Side-chain changes in a minibinder against a Sel1 repeat protein

The target was a Sel1 repeat family protein from Alphaproteobacteria, or possibly one domain of it.

Target sequence: MTKIFNAQARDLQRQLQRAIVGEADALYELGVAYSSGREGMTIDLIEAHKWFNLAAMKGDLRAAEDRRELSAEMSKVEIAEAQREARAFLSRQAA

Starting sequence of the 65-residue minibinder: NVITYEEFREVLRELIKAYVRLKKVEKNSPGTPSGKKEIKELEARLIALKKLIDDYLDAERKKRQ

Folding the sequences together gives this model.
């Protein structure tokens, strides 16, 4: 169990670094990872929505569709939090 | 071998619905016999759906290398 989580943590860290440098596929992959709990990760719909939103903003049509489907299963409070987190991420990249 | 993009979307949708249902049962009925049974069934379903998604994503990552 611990070894599996460590490998997943390194993969998540790498995807996050790719997203920080603007790789569009990394944004989508983070959204799917958080929405599916890839390789034993805890599902986090707020994080998933945030990453799908950011990918959709770069023109990823897969992410736009997945964001819409995910939103149908989320409360308004959760969606608002995900939107705030997406704005915070963009603010850090603009600096 | 791996699911198509359209099948992947259906699987992801089913996984999200199963997860949301799991959290609802855990909140409302976690200790009842029917709640415990449904939790176990939903957890097994999530594992199976995650496998399909992982395989699809691994194949997609190979295409982009």
């Amino acid at each position: 169990m611990t070894k599996i989580f460590n490998a997943q943590a390194r993969d998540l860290q790498r995807q996050l670094q790719r997203a920080i440098v603007g790789e569009a596929d990394a944004l989508y992959e983070l959204g799917v990872a958080y929405s599916s709990g890839r390789e034993g990760m805890t599902i986090d719909l707020i994080e998933a929505h945030k990453w799908f939103n950011l990918a959709a903003m770069k023109g990823d049509l897969r992410a736009a569709e997945d964001r819409r489907e995910l939103s149908a299963e989320m409360s308004k409070v959760e969606i608002a939090e995900a939107q705030r987190e997406a704005r915070a991420f963009l603010s850090r990249q603009a600096a | 071998n791996v699911i198509t993009y359209e099948e992947f979307r259906e699987v992801l949708r089913e996984l999200i619905k199963a997860y949301v249902r799991l959290k609802k049962v855990e909140k409302n009925s976690p200790g009842t016999p029917s709640g415990k049974k449904e939790i176990k069934e939903l957890e097994a379903r999530l594992i199976a759906l995650k496998k399909l998604i992982d395989d699809y994503l691994d194949a997609e990552r190979k295409k982009r290398q």

The site on the target was largely helical. It included a surface formed by Y28, E29, V32, S35 and S36, a loop bearing G37, R38, E39 and I43, and a charged stretch containing R62, E65, D66, E69 and E73. The binder faced it with two helices.

All structures and outcomes described here were computed rather than measured, with each predicted complex judged at its interface. Each design was compared with the best one up to that point, called the parent.

1. The Y5D + K17Y variant was predicted to bind far less strongly than the parent. On binder helix 1, Y5 had rested against target R62 and K17 had grazed target E73, but the variant could not be placed reliably. An aspartate near target E65 may have been repelled, although neither change was tested alone.

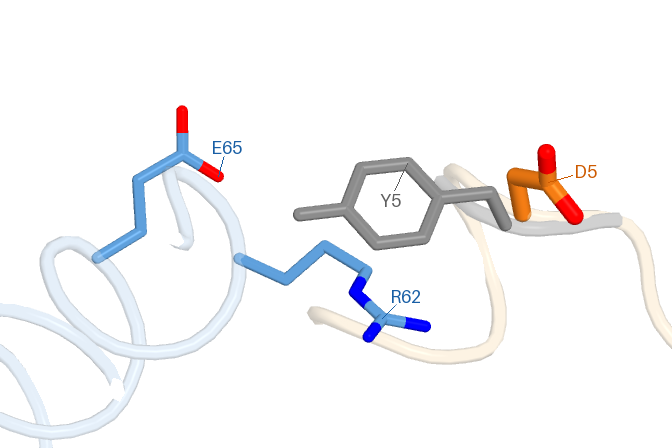
Y5D is overlaid on the parent's pose near target R62 and E65, with the old side chain gray, the new one orange and target residues blue. Throughout, dashed lines are the polar contacts of just the one model drawn; the discussion ignores those that don't recur across predictions.

2. When R9H was introduced, predicted binding was impaired. R9, on binder helix 1, had formed salt bridges with target E65, D66 and E69. Histidine instead lay against target R62 and hydrogen-bonded to D66, while binder R13 lost its bridge to target E69. A short, mostly neutral side chain probably served this acidic cluster less well.

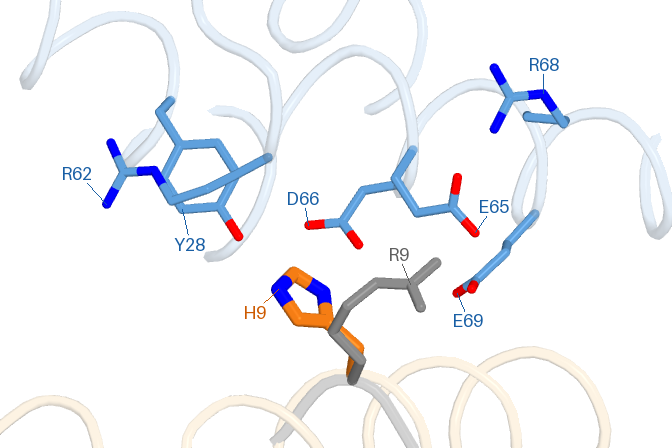
R9H is shown with target Y28, R62, E65, D66, R68 and E69.

3. Once Y5Q + V20N was made, the modelled interaction was severely undermined. In the parent, helix 1 residue Y5 had met target R62, and V20 had lightly touched target L45 and E73. The variant had no dependable binding position, so the loss could not be traced to either change.

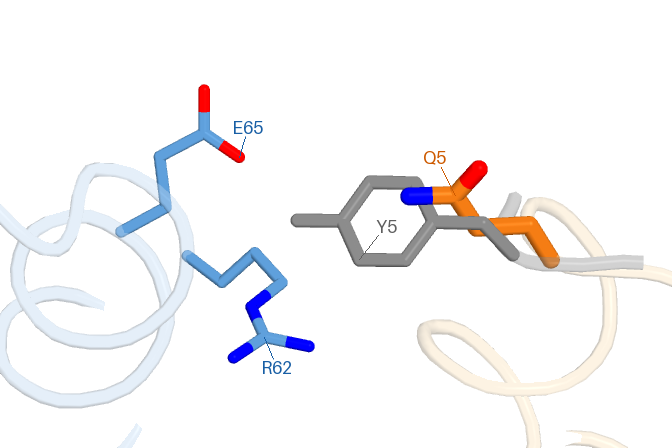
Y5Q is shown with target R62 and E65.

4. The L12D variant was expected to bind much more weakly than the parent. L12, on binder helix 1, had brushed target S35, S36, F52 and D66, and no convincing complex emerged with aspartate. Placing a negative charge beside target D66 was a likely cause.

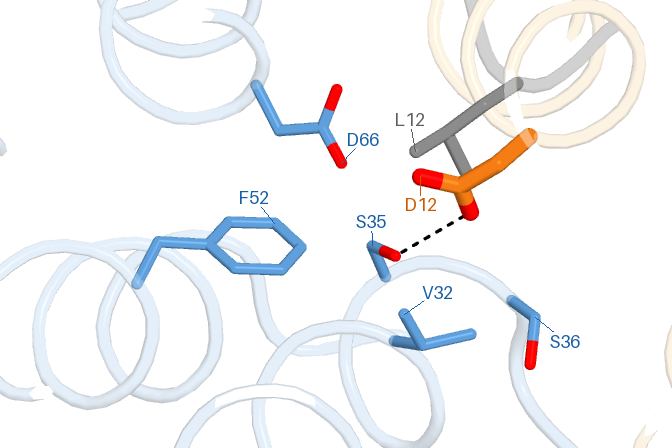
L12D is shown with target V32, S35, S36, F52 and D66.

5. With L15F introduced, predicted binding improved. On binder helix 1, leucine had contacted target S36; phenylalanine kept that contact and also reached I43 in the target loop. The larger ring presumably covered more of this hydrophobic side chain. This design became the parent.

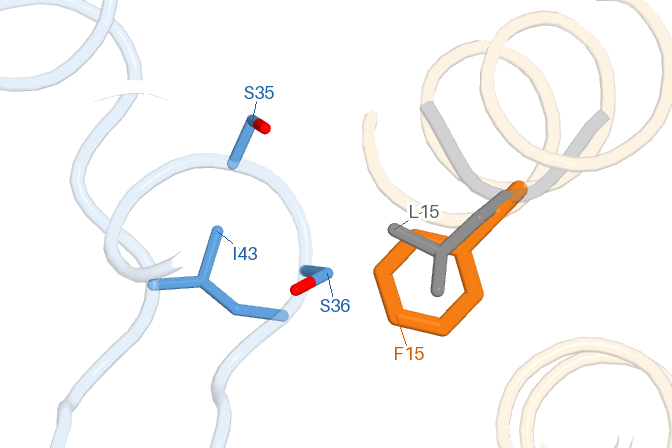
L15F is shown with target S35, S36 and I43.

6. Making R13N + L57Y greatly weakened the computed interaction. R13 on binder helix 1 had paired with target E69, and L57 on helix 2 had lain against target V32 and R38. The variant's placement was uncertain, and the lost charge, the bulkier ring or both could have been responsible.

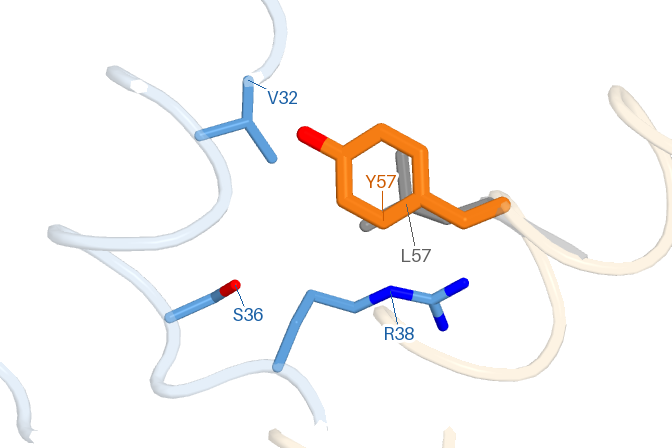
L57Y is overlaid on the parent's pose near target V32, S36 and R38.

7. The F8W + K17R variant was predicted to bind far less strongly than the parent. On binder helix 1, tryptophan retained the contact of F8 with target V32 and added a hydrogen bond to Y28. Arginine stayed against target E73 and added a salt bridge to it. These apparent gains did not explain the result.

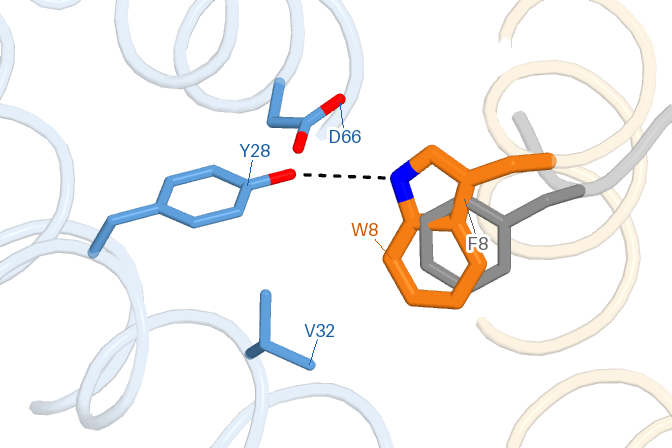
F8W is shown with target Y28, V32 and D66.

8. When L12T was introduced, computed binding was impaired. Leucine had grazed target S35 and S36, whereas threonine made no lasting contact, although binder K50 settled against target G37. Threonine may have been too short, and its β-branched side chain is generally less suited to a helix.

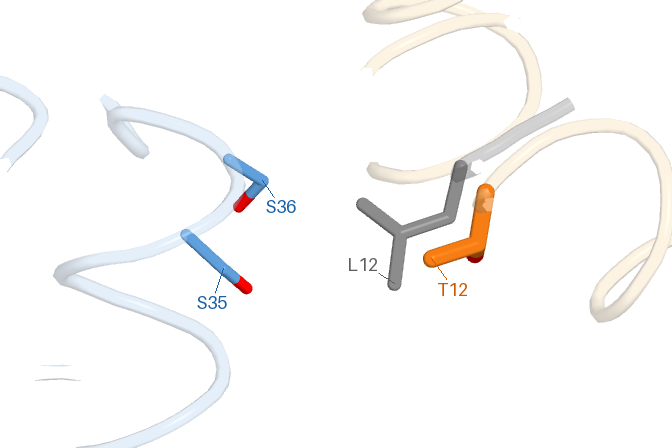
L12T is shown with target S35 and S36.

9. Once D58Y + R61Q was made on binder helix 2, the predicted interaction was severely undermined. D58 had formed a salt bridge with target R38, while R61 had held a like charge near it. Neither new residue engaged the target, and binder D54 also lost its bridge to R38. Losing these ion pairs probably outweighed any relief of repulsion.

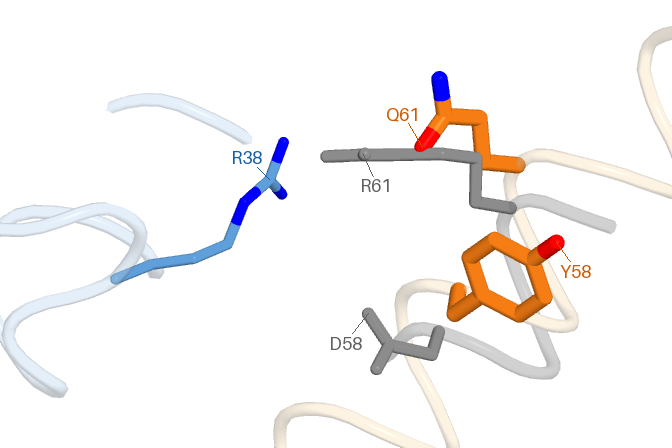
D58Y + R61Q is shown with target R38.

10. The L57F variant was expected to bind less strongly than the parent. Phenylalanine kept leucine's contacts with target V32 and R38 and extended to E29, so lost packing was not the explanation. A rigid ring may simply have fitted this surface less comfortably.

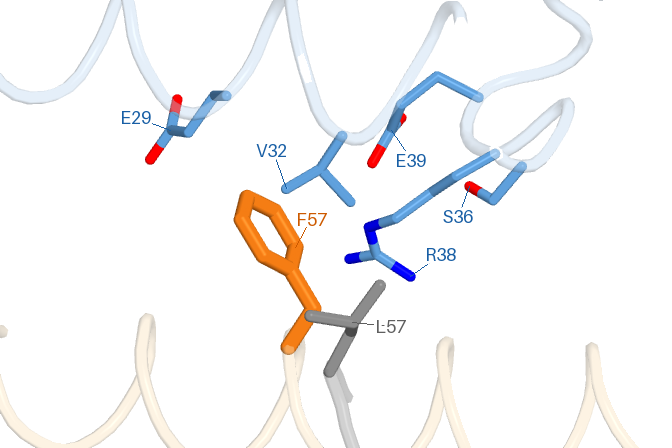
L57F is shown with target E29, V32, S36, R38 and E39.

11. With K50N introduced, predicted binding fell sharply. K50, on binder helix 2, had donated a hydrogen bond to the backbone of target G37, and the variant yielded no reliable arrangement on the target. Asparagine may have lacked the reach to hold the loop in the same way.

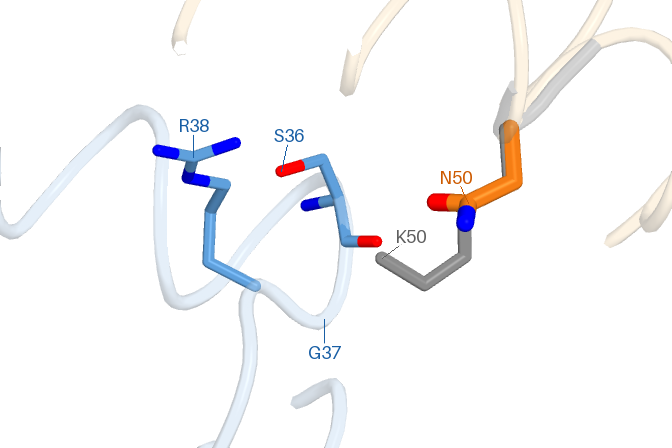
K50N is overlaid on the parent's pose near target S36, G37 and R38.

12. Making K50G weakened the modelled interaction. The lysine's hydrogen bond to target G37 gave way to one from the glycine backbone to target R38. Binder D58 lost its salt bridge to R38, and binder R61 no longer lay near that residue. Together with K50N, this suggested that lysine helped to seat helix 2 against the loop.

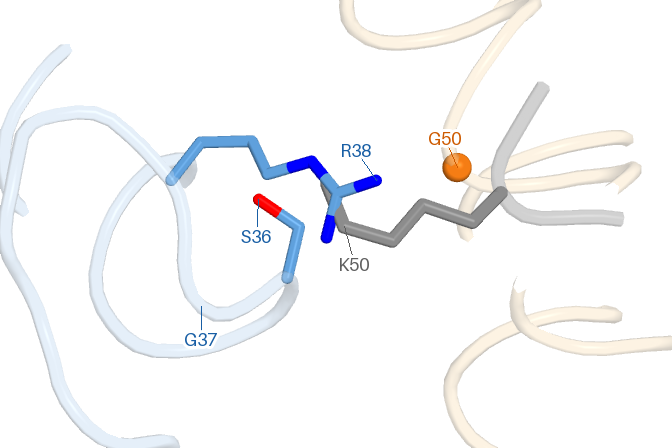
K50G is shown with target S36, G37 and R38.

13. The L12N variant was predicted to bind more strongly than the parent. Light contact shifted from target S35 and S36 to D66 and E69. Binder R61 gained a salt bridge to target E29, while binder I53 lost its contact with S36. A neutral amide plausibly suited the acidic neighbours, though such faint contact left the cause uncertain. L12N was carried forward with L15F.

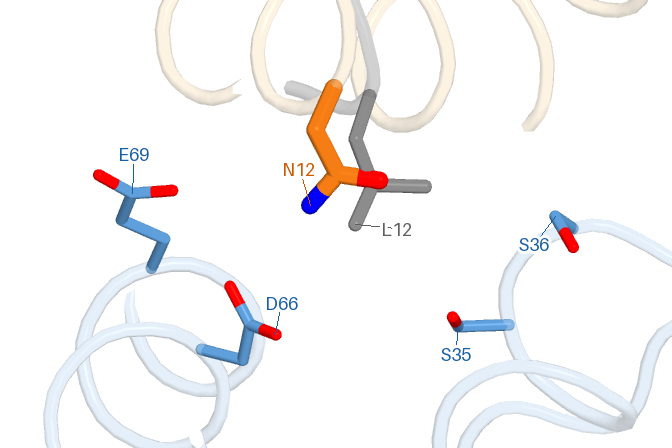
L12N is shown with target S35, S36, D66 and E69.

14. When Y5R + K40A was introduced, predicted binding was about unchanged. Y5 had only skimmed target R62 and E65 in this parent. Arginine lay along target R62, hydrogen-bonded to its backbone and to Y28, and formed salt bridges with E65 and D66. Lost packing of binder R13 on target E69 and binder Y19 on target L45 may have offset these gains. Position 40, on binder helix 2, had no steady contact before or after. The parent was retained.

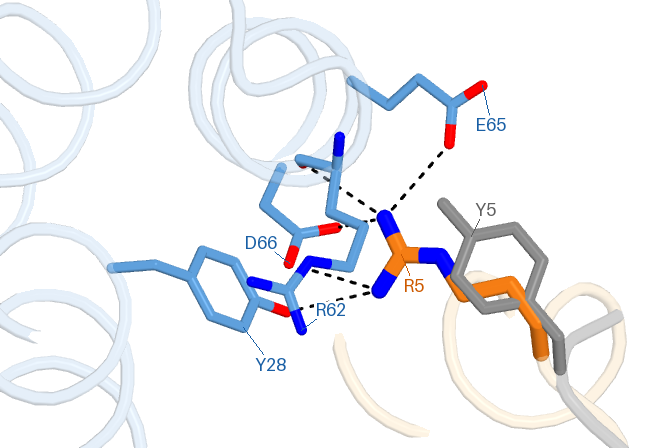
Y5R is shown with target Y28, R62, E65 and D66.

15. Once Y5R was made alone, the computed interaction was preserved much as in the parent. Arginine made the same contacts as in the previous design, while binder R9 and R13 lost packing against target E65 and E69, respectively. Neighbouring arginines may have competed for one acidic patch, and K40A had apparently mattered little. The parent again stood.

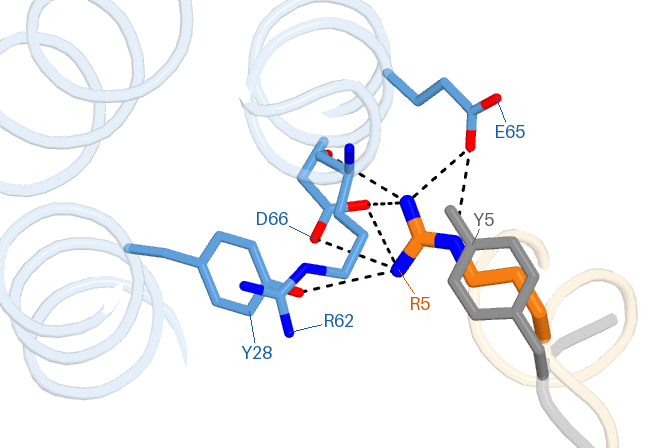
The single change Y5R is shown with target Y28, R62, E65 and D66.

16. The R9M variant was expected to bind far more weakly than the parent. R9 had rested on target E65 and paired with E69, but with methionine no trustworthy complex was obtained. As with R9H, the result pointed to a need for positive charge, which a long side chain alone did not meet.

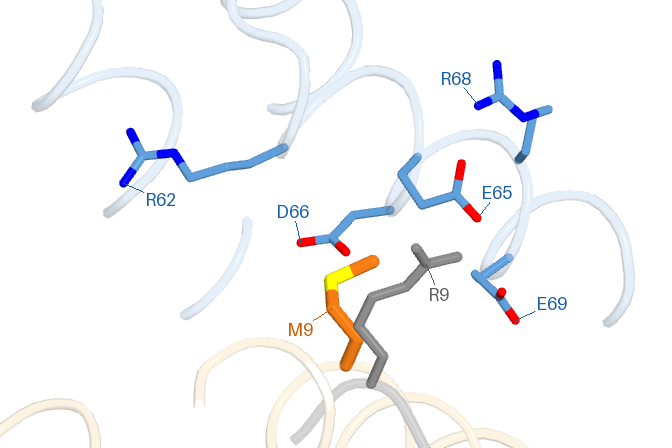
R9M is shown with target R62, E65, D66, R68 and E69.

17. With N12H + L57H introduced, predicted binding improved. Where N12 had only brushed the acidic patch, H12 pressed against target D66 and hydrogen-bonded to E69. H57 retained leucine's contacts with target V32 and R38 and added a hydrogen bond to Y28. Both histidines combined packing with polar bonding, so either might have contributed. Both passed into the new parent.

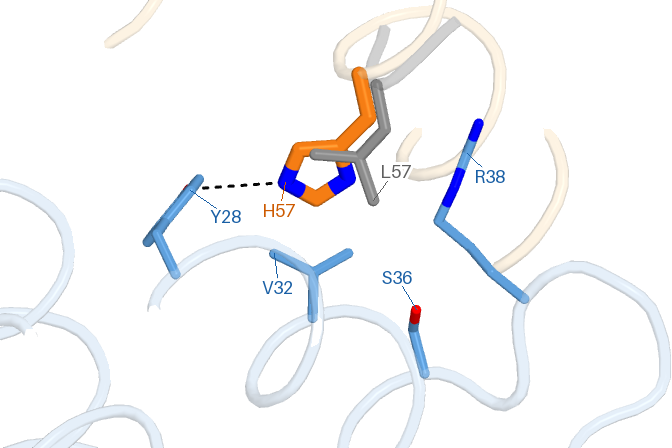
L57H is shown with target Y28, V32, S36 and R38.

18. Making H12L greatly undermined the modelled interaction. Leucine only grazed target S35, S36 and D66, giving up histidine's close contact with D66 and its hydrogen bond to E69. Binder D54 also lost a backbone hydrogen bond to target R38, and renewed contacts from binder R9 and I53 did not compensate. Histidine was thus preferred to leucine in this parent, probably because its surroundings were largely polar.

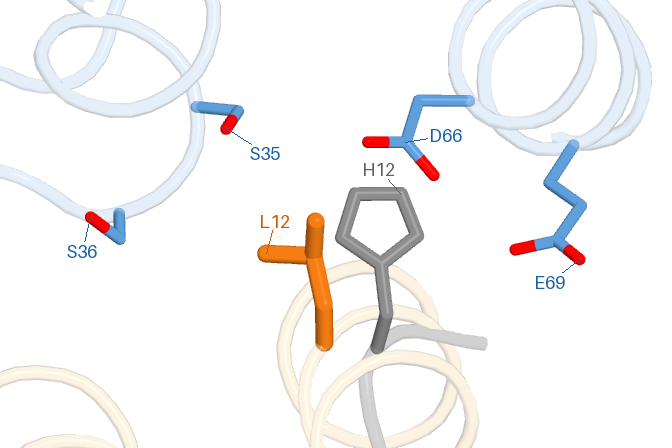
H12L is shown with target S35, S36, D66 and E69.

19. The Y5R + H57M variant was predicted to bind more strongly than the parent. R5 replaced tyrosine's faint contacts with bonds to target Y28, R62, E65 and D66. M57 gave up histidine's hydrogen bond but spread across target Y28, E29, V32 and R38. Elsewhere, binder F8 gained contact with target V32, binder R9 exchanged a salt bridge to D66 for one to E65, and binder H12 moved its hydrogen bond from E69 to S35. Y5R alone had been neutral in an earlier parent, which hinted at a role for the flexible methionine, but H57M was never tested alone. Both changes were kept.

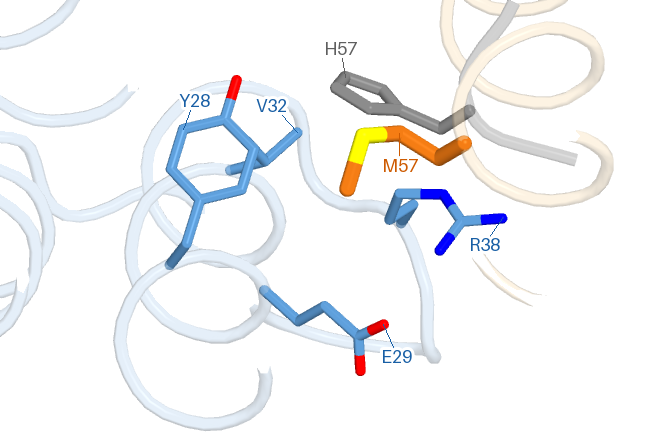
H57M is shown with target Y28, E29, V32 and R38.

The best design was therefore design 19, which differed from the start by Y5R + L12H + L15F + L57M. Its predicted binding was far better than that of the starting design, and its interface was modelled with confidence.

Final sequence: NVITREEFREVHREFIKAYVRLKKVEKNSPGTPSGKKEIKELEARLIALKKLIDDYMDAERKKRQ

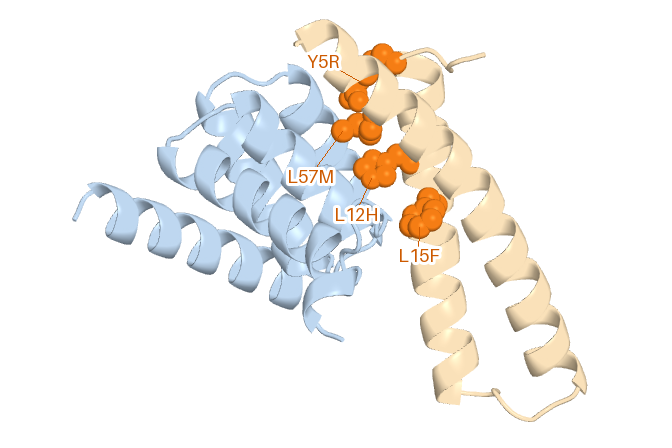
The whole final complex is shown with the target pale blue, the binder pale orange and the side chains that differ from the start as orange spheres.

On binder helix 1, the predictions favored positive charge facing target E65, D66 and E69. R5, R9 and R13 supplied it, with the clearest evidence for R9. Position 12 did best with histidine or asparagine, largely uncharged polar residues with enough reach to approach the target. Hydrophobic contacts accompanied these, with binder F8 on target V32, F15 and Y19 on target I43, and I16 on target L70.

On binder helix 2, the predictions favored lysine at 50 against the target loop and the acidic pair D54 and D58 beside target R38. Position 57 needed to pack against target V32 and R38, as methionine did in the best design. The changes to avoid were removal of the charge at 9 or 50, aspartate or threonine at 12, a return from histidine to leucine there, and phenylalanine at 57. Aspartate or glutamine at 5, tryptophan at 8, asparagine at 13 and tyrosine at 57 or 58 were also suspect, although each was tested only alongside another change.